The target was a GNAT family acetyltransferase from Coprococcus.

Target sequence: MVNRVDLLAFEFYKKKPFKGSDTGARYMVTKEEVVSGVAEDGTEEKKTVLACYMWPEPFCFEATADEVKIRGEFPFSEEGLGQAVDYINKHHDEVAHED

Starting nanobody (VHH), numbered sequentially along the chain: QVQLVESGGGLVQAGGSLRLSCAASGRFSHFGAMGWYRQAPGKQRELVAAINSDGITAYGDFVKGRFTISRGNAKNTVYLQMNSLSVEDTAVYYCAADRTLYYNPRNLLYARYLYWGQGTQVTVSS

Co-folded model of the target and the binder:
Amino acid sequence: MVNRVDLLAFEFYKKKPFKGSDTGARYMVTKEEVVSGVAEDGTEEKKTVLACYMWPEPFCFEATADEVKIRGEFPFSEEGLGQAVDYINKHHDEVAHED
Amino acid sequence: QVQLVESGGGLVQAGGSLRLSCAASGRFSHFGAMGWYRQAPGKQRELVAAINSDGITAYGDFVKGRFTISRGNAKNTVYLQMNSLSVEDTAVYYCAADRTLYYNPRNLLYARYLYWGQGTQVTVSS
Repeated sequence: MVNRVDLLAFEFYKKKPFKGSDTGARYMVTKEEVVSGVAEDGTEEKKTVLACYMWPEPFCFEATADEVKIRGEFPFSEEGLGQAVDYINKHHDEVAHED
Repeated sequence: QVQLVESGGGLVQAGGSLRLSCAASGRFSHFGAMGWYRQAPGKQRELVAAINSDGITAYGDFVKGRFTISRGNAKNTVYLQMNSLSVEDTAVYYCAADRTLYYNPRNLLYARYLYWGQGTQVTVSS
């Protein structure tokens, strides 16, 4: 189980991702830019979100195939970090037992 | 590999209804988002409806309350109830799925789905 205190202060995520693990599952919490709209001229509108990825051990994020990763997208805020903690705990057993 | 299998398409008269079903299979049984897209001949593929695993939904503007998306009990199944169909609804309908959970309904409208079904034809006759 992961608790909010196991993650860093919100200000950290403005600069760097944070990677951690919990018995058989690995996770990464990071800032990302995503499409949130399209203007009339076709220009993509972007916004900042907090992304949370999970995947099974033993490989790092870069060496793990995208198809075995799950991703949650949350507000870029302290509230979003709380939601990311809940997401990690909700999906832990599914991910840790993924072949 | 994830496979998405659509069913429920066919020929229907204008004003009628159809219910499309999509079942996802493969290595992961849980998806953060699932949805339906459609493509008519000579047109771009467009979002019909999308639903998060937490039940939040989003619809394309053309739906205008006529269609309803829902998820099945297994969470790897999605349905599209299509009412008040018109000739303009004639298209191939595609099921789509992604592992991302989107907390913002607006972002469901712009999601980039990783997995796609082969499509099911819906034909509305006048």

All structures, and all judgments of whether binding rose, fell or held steady, were computed rather than measured.

The first round changed the binder's His30 to Tyr, in CDR1, where the histidine lay against the target's Glu94. Predicted binding was stronger, and this variant became the baseline, the design against which new mutations were compared. Tyr30 kept the contact with Glu94 and also reached target Ile70 and His91. Its larger ring probably filled more of the space between a strand and a helix of the target.

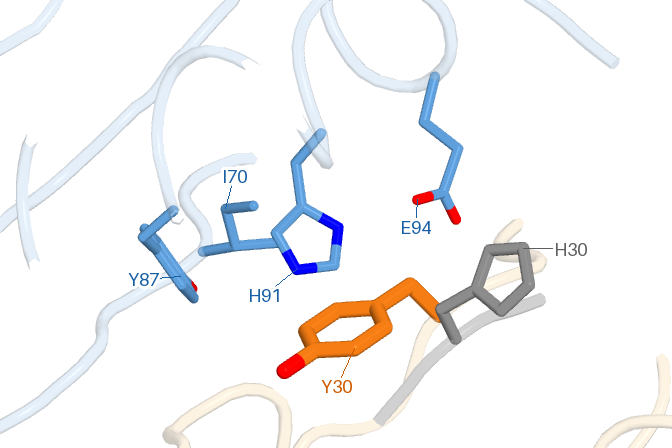
His30 to Tyr, with the old side chain in gray, the new one in orange, and target Ile70, Tyr87, His91 and Glu94 in blue. These views use one predicted model apiece and draw its polar contacts as dashes; a bond that most other predictions lack is treated as absent in the text.

Round two changed Leu101 to Ser, in CDR3. The leucine's backbone was hydrogen-bonded to the backbone of target Arg71 and Glu73, while its side chain rested on Phe74 and Tyr87. Predicted affinity was about the same, so the baseline kept leucine. Serine preserved the backbone pairing but gave up the aromatic contacts, and the salt bridge from binder Asp54 to target Lys90 disappeared. The leucine's packing apparently contributed little.

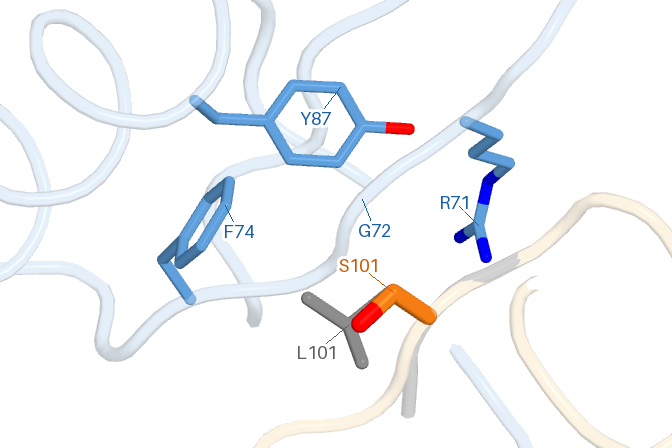
Leu101 to Ser, beside target Arg71, Gly72, Phe74 and Tyr87.

Next came Tyr110 to Phe, at a CDR3 position whose ring lay along the target strand from Val35 to Val38. Predicted binding was essentially unchanged, and the mutation was not kept. Phenylalanine covered the same stretch, suggesting that the tyrosine's hydroxyl was dispensable.

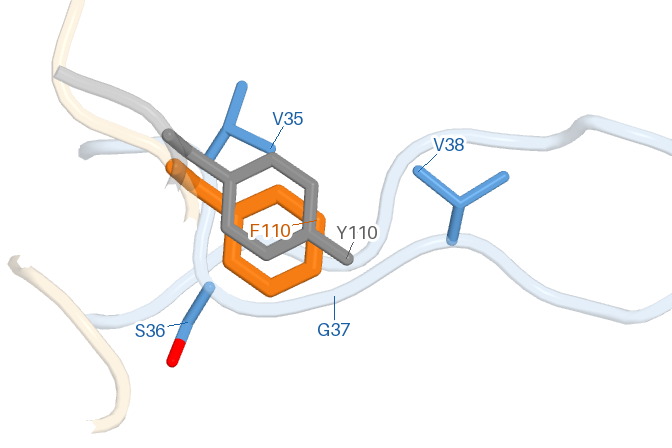
Tyr110 to Phe, along target Val35, Ser36, Gly37 and Val38.

Round four changed the binder's Arg99 to Lys. This CDR3 arginine hydrogen-bonded to the backbone of target Glu67 and Val68, leaned on Ile70, and paired its own backbone with that of Arg71. By the model, the variant was far less likely to bind, and arginine stayed. No reliable bound arrangement emerged, so the lysine's contacts were unknown. Positive charge alone seemed insufficient, perhaps because lysine's amine cannot span neighboring backbone carbonyls as arginine's broad guanidinium group can.

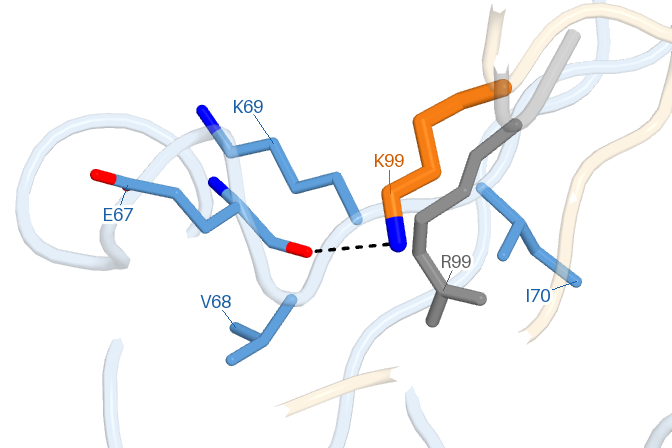
Arg99 to Lys, near target Glu67, Val68, Lys69 and Ile70.

The fifth round changed Tyr110 to Thr, replacing the binder ring that covered target Val35 through Val38. Predicted affinity was far lower, and the baseline stood. The model could not place this variant on the target with confidence. Since phenylalanine had been tolerated, the likely requirement was a broad, flat ring, which can lie close over the strand at Gly37 in a way that a short, branched side chain cannot.

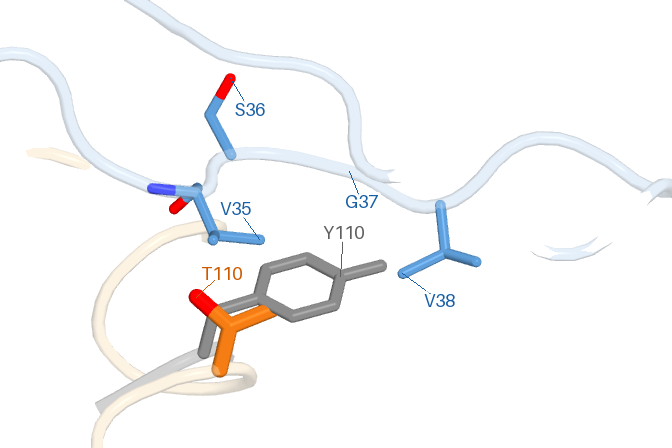
Tyr110 to Thr, laid onto the earlier design's pose, with target Val35, Ser36, Gly37 and Val38.

In round six the mutation was Tyr103 to Pro, at a CDR3 residue that touched target Glu73, Phe74 and Pro75. Predicted binding was far weaker, so tyrosine remained. The modelled complex was too uncertain to show new contacts. Proline removes the aromatic ring and the backbone NH while restricting the loop's shape, and any of these could have mattered.

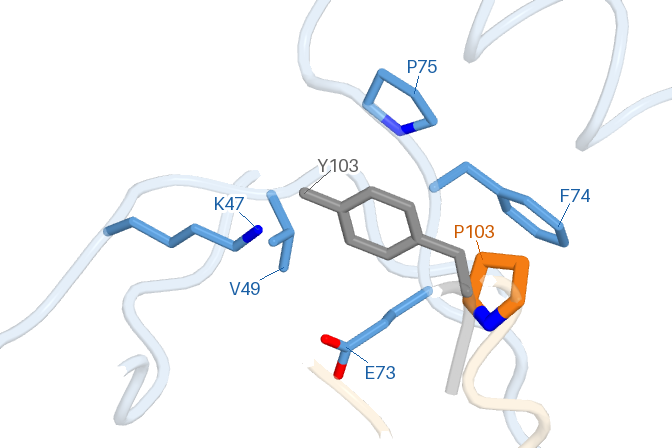
Tyr103 to Pro, with target Lys47, Val49, Glu73, Phe74 and Pro75.

Round seven changed Arg106 to His, in CDR3. The arginine formed a hydrogen bond to the backbone of target Ser36 and a salt bridge with Glu45. The variant was about as likely to bind, by the model, and was not adopted. Histidine kept the hydrogen bond and settled against Ser36, but the salt bridge was gone and binder Tyr110 lost contact with target Val38. The charge pair was probably of modest value, as exposed salt bridges often are.

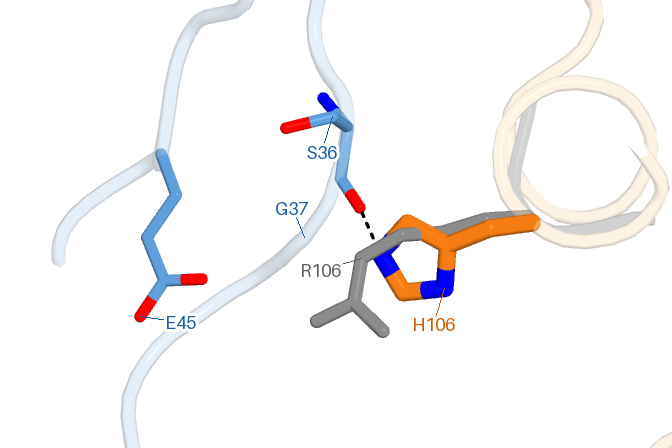
Arg106 to His, next to target Ser36, Gly37 and Glu45.

The eighth round changed the binder's Leu101 to Asn, where leucine paired with the backbone of target Arg71 and Glu73 and touched Phe74 and Tyr87. Predicted affinity was lower, and leucine was retained. Asparagine kept only the backbone bonds. Serine had shed the same packing without penalty, so the contacts did not explain the difference; possibly the larger polar amide was harder to accommodate beside aromatic residues.

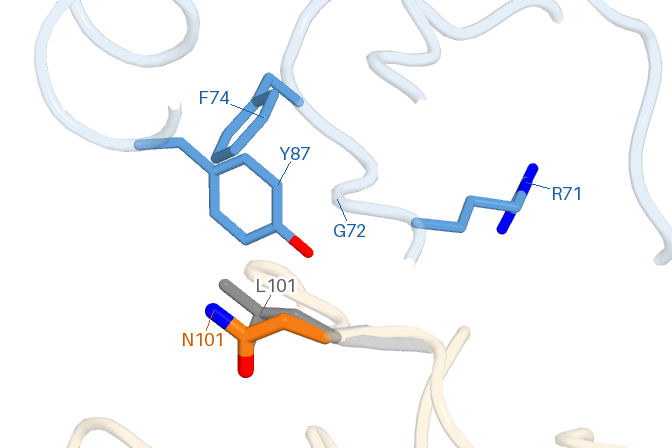
Leu101 to Asn, beside target Arg71, Gly72, Phe74 and Tyr87.

Round nine changed Leu101 to Tyr, again replacing the side chain that rested on target Phe74 and Tyr87. Predicted binding was far stronger, and Tyr101 joined Tyr30 in the baseline. The tyrosine maintained the backbone pairing with target Arg71 and Glu73 and lay against Phe74, though no longer against Tyr87. The contacts alone did not account for so large a gain. An aromatic ring may have suited Phe74 better than the aliphatic or small polar side chains had.

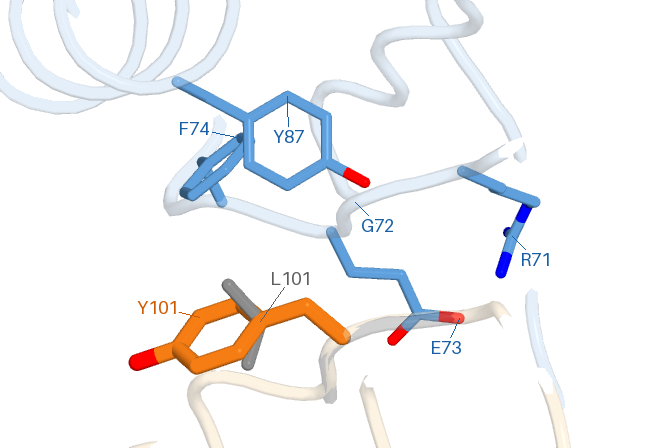
Leu101 to Tyr, with target Arg71, Gly72, Glu73, Phe74 and Tyr87.

Round ten applied Tyr103 to Pro to this new baseline, in which the tyrosine still touched target Glu73, Phe74 and Pro75. The model rated the variant far less likely to bind, and it was set aside. Proline contacted Glu73 and Phe74 but missed Pro75. Binder Asn107 traded its hydrogen bond with target Ser36 for one with Lys47, and binder Tyr101 picked up target Tyr87, suggesting that the loop had shifted.

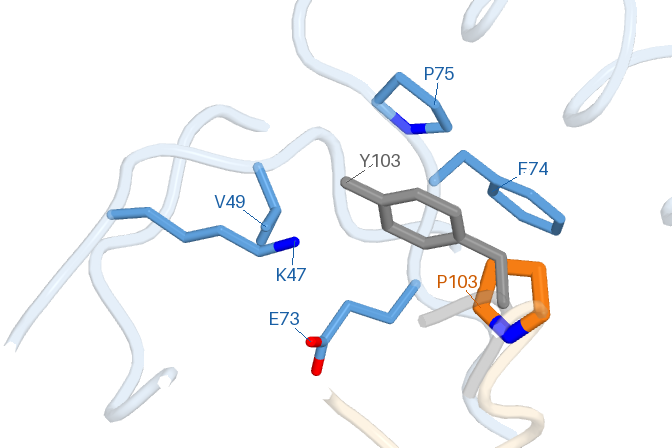
Tyr103 to Pro in the Tyr101 background, with target Lys47, Val49, Glu73, Phe74 and Pro75.

The next mutation, Tyr103 to Ile, put a branched hydrophobic residue where the binder's ring had met target Glu73, Phe74 and Pro75. Predicted affinity was much lower, leaving the baseline as it was. Isoleucine touched target Phe74 and Gln83 instead. Binder Tyr101 again gained target Tyr87, while binder Asn107 lost its bond to Ser36. Hydrophobicity apparently could not substitute for the ring's shape and reach.

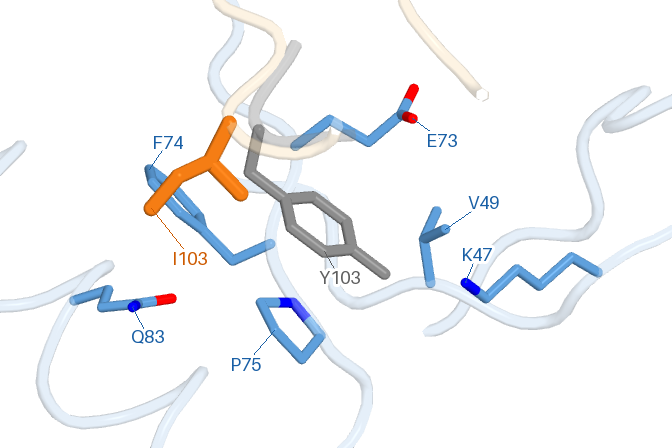
Tyr103 to Ile, among target Lys47, Val49, Glu73, Phe74, Pro75 and Gln83.

Round twelve changed Tyr103 to Ala, at the same site over target Glu73 to Pro75. Predicted binding was weaker, though less severely than with proline or isoleucine, and tyrosine stayed. Alanine touched target Phe74 and paired with the backbone of Glu73. Binder Tyr101 gained target Tyr87, and binder Ser29 lost a hydrogen bond to target Glu94. The bond from binder Asn107 to target Ser36 survived, so alanine may have forfeited the ring's packing while disturbing the loop less.

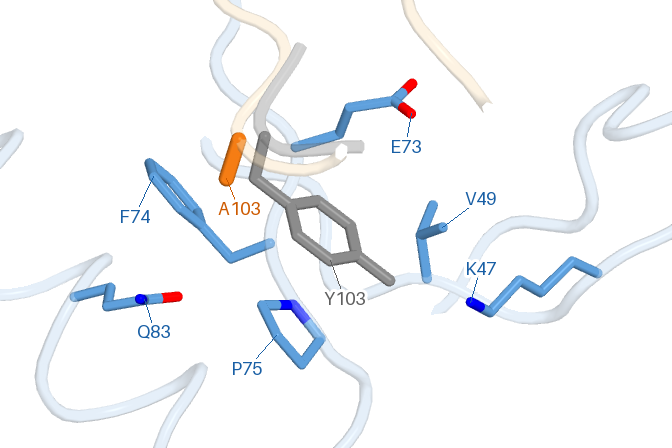
Tyr103 to Ala, among target Lys47, Val49, Glu73, Phe74, Pro75 and Gln83.

In round thirteen, Thr100 to Gly altered a CDR3 residue that sat against target Arg71. This variant was less likely to bind, by the model, and was dropped. Glycine only grazed Arg71, and binder Arg99 lost its backbone pairing with that residue. In CDR1, Phe28 and Tyr30 parted from target Glu67 and Ile70, respectively. Glycine's flexibility probably loosened a segment that threonine, which favors extended backbones, had kept aligned with the target strand.

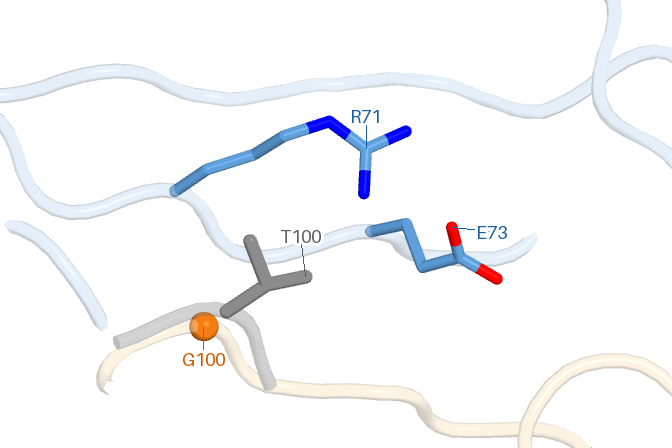
Thr100 to Gly, near target Arg71 and Glu73.

Round fourteen changed Arg27 to Leu, in CDR1, where the arginine only brushed target Val68 and Asp99. Predicted affinity was lower, so arginine was kept. Leucine made no consistent contact with the target. Binder Phe28 also left target Glu67, and the hydrogen bonds from binder Ser29 to target Glu94 and from binder Arg99 to target Val68 were lost. A positive charge may have helped position CDR1 near this acidic region even without close packing.

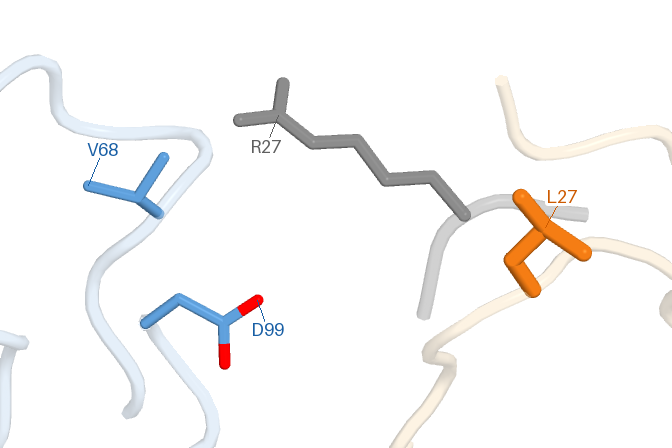
Arg27 to Leu, near target Val68 and Asp99.

The fifteenth round changed Tyr102 to Leu, at a CDR3 position that lay against target Glu73. Predicted binding was far weaker, and the mutation was discarded. Leucine still touched Glu73, and binder Tyr103 gained a hydrogen bond to target Lys47. However, the binder lost the bonds from Arg99 to target Arg71 and from Asn107 to target Ser36, along with Leu114's contact with target Glu67. Such scattered losses suggested that the ring helped support the shape of CDR3 as a whole.

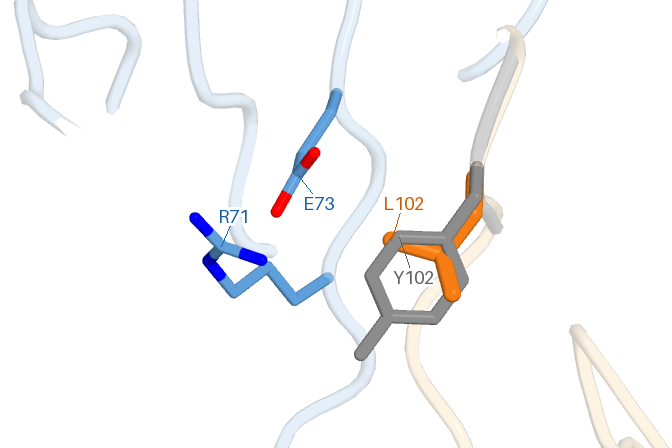
Tyr102 to Leu, beside target Arg71 and Glu73.

Round sixteen changed Tyr103 to Val, returning to the binder ring over target Glu73, Phe74 and Pro75. The outcome was a far lower predicted affinity, and the baseline held. Like alanine, valine touched Phe74 and paired with the backbone of Glu73, and binder Tyr101 gained target Tyr87. As with isoleucine, however, binder Asn107 lost its bond to target Ser36. Branching close to the backbone may have added loop strain to the cost of losing the ring.

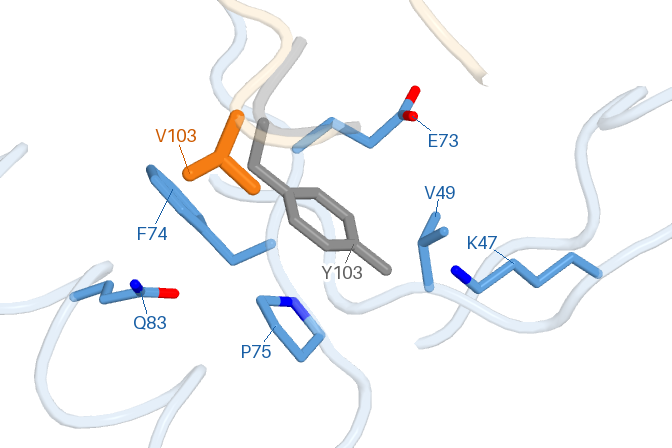
Tyr103 to Val, among target Lys47, Val49, Glu73, Phe74, Pro75 and Gln83.

Round seventeen changed Leu114 to Arg, late in CDR3, where the leucine rested on target Glu67. Predicted affinity was higher, and Arg114 was carried forward with Tyr30 and Tyr101. Arginine lay against the same glutamate, with no new salt bridge evident. A long, positive side chain plausibly suited the acidic surface at target Asp66 and Glu67 better than a hydrophobic one.

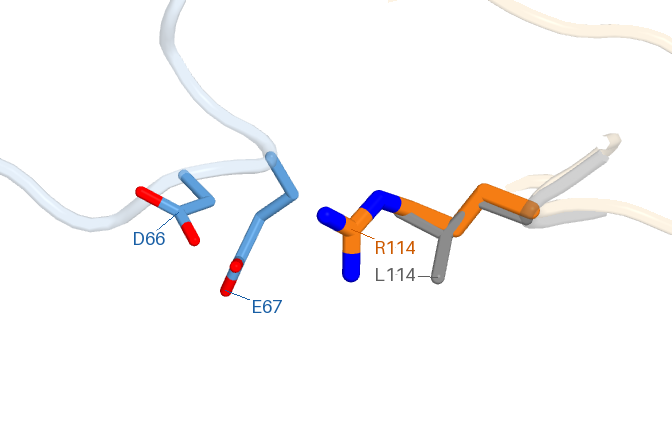
Leu114 to Arg, next to target Asp66 and Glu67.

Round eighteen applied Tyr103 to Pro to the updated baseline, where the tyrosine hydrogen-bonded to target Lys47 as well as covering Glu73, Phe74 and Pro75. By the model, binding was far less likely, and tyrosine was retained. Proline touched only Glu73. Binder Arg106 stopped packing against target Ser36, binder Asn107 switched from Ser36 to Lys47, and binder Tyr101 gained target Tyr87. Gains elsewhere apparently could not offset the missing ring and the altered loop.

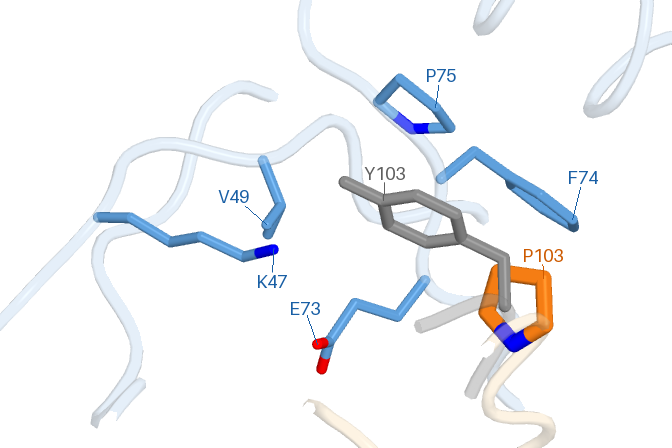
Tyr103 to Pro in the Arg114 background, with target Lys47, Val49, Glu73, Phe74 and Pro75.

The best design combined His30 to Tyr, Leu101 to Tyr and Leu114 to Arg. Its predicted binding was far stronger than the starting nanobody's, and its interface was modelled with confidence.

Final sequence: QVQLVESGGGLVQAGGSLRLSCAASGRFSYFGAMGWYRQAPGKQRELVAAINSDGITAYGDFVKGRFTISRGNAKNTVYLQMNSLSVEDTAVYYCAADRTYYYNPRNLLYARYRYWGQGTQVTVSS

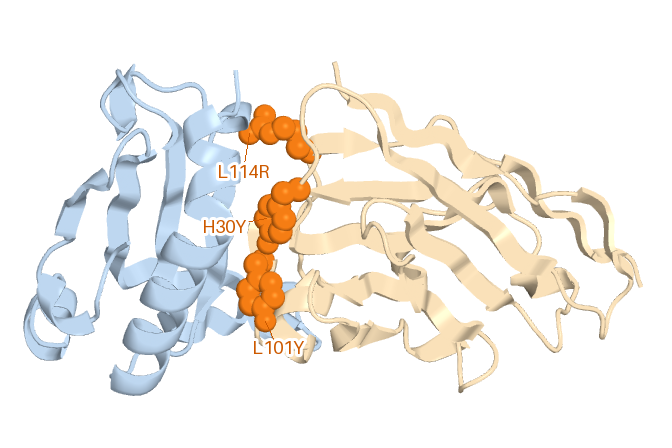
The final complex, with the target in pale blue, the binder in pale orange, and the side chains of Tyr30, Tyr101 and Arg114 as orange spheres.

Overall, the predictions favored a binder whose CDR3 ran along the target strand from Ile70 to Phe74, pairing backbones through binder positions 99 and 101. They favored arginine at 99 to reach the backbone of target Glu67 and Val68, threonine over glycine at 100, and tyrosines at 101, 102 and 103 to cover target Glu73 through Pro75. Binder position 110 called for an aromatic ring over target Val35 to Val38, with or without a hydroxyl, while 106 accepted arginine or histidine. Around this core, the model preferred tyrosine at binder position 30, against target Ile70 and His91, and arginines at 27 and 114, facing acidic residues. In the final complex, Arg27 formed a salt bridge with target Asp99.

The predictions argued most strongly against lysine at binder position 99, leucine at 102, proline, isoleucine or valine at 103, and threonine at 110. Leucine at 27, glycine at 100, asparagine at 101 and alanine at 103 carried smaller but clear penalties. Matching charge or hydrophobicity was often not enough in the core, where side-chain shape seemed to matter both for meeting the target and for holding the loop in place.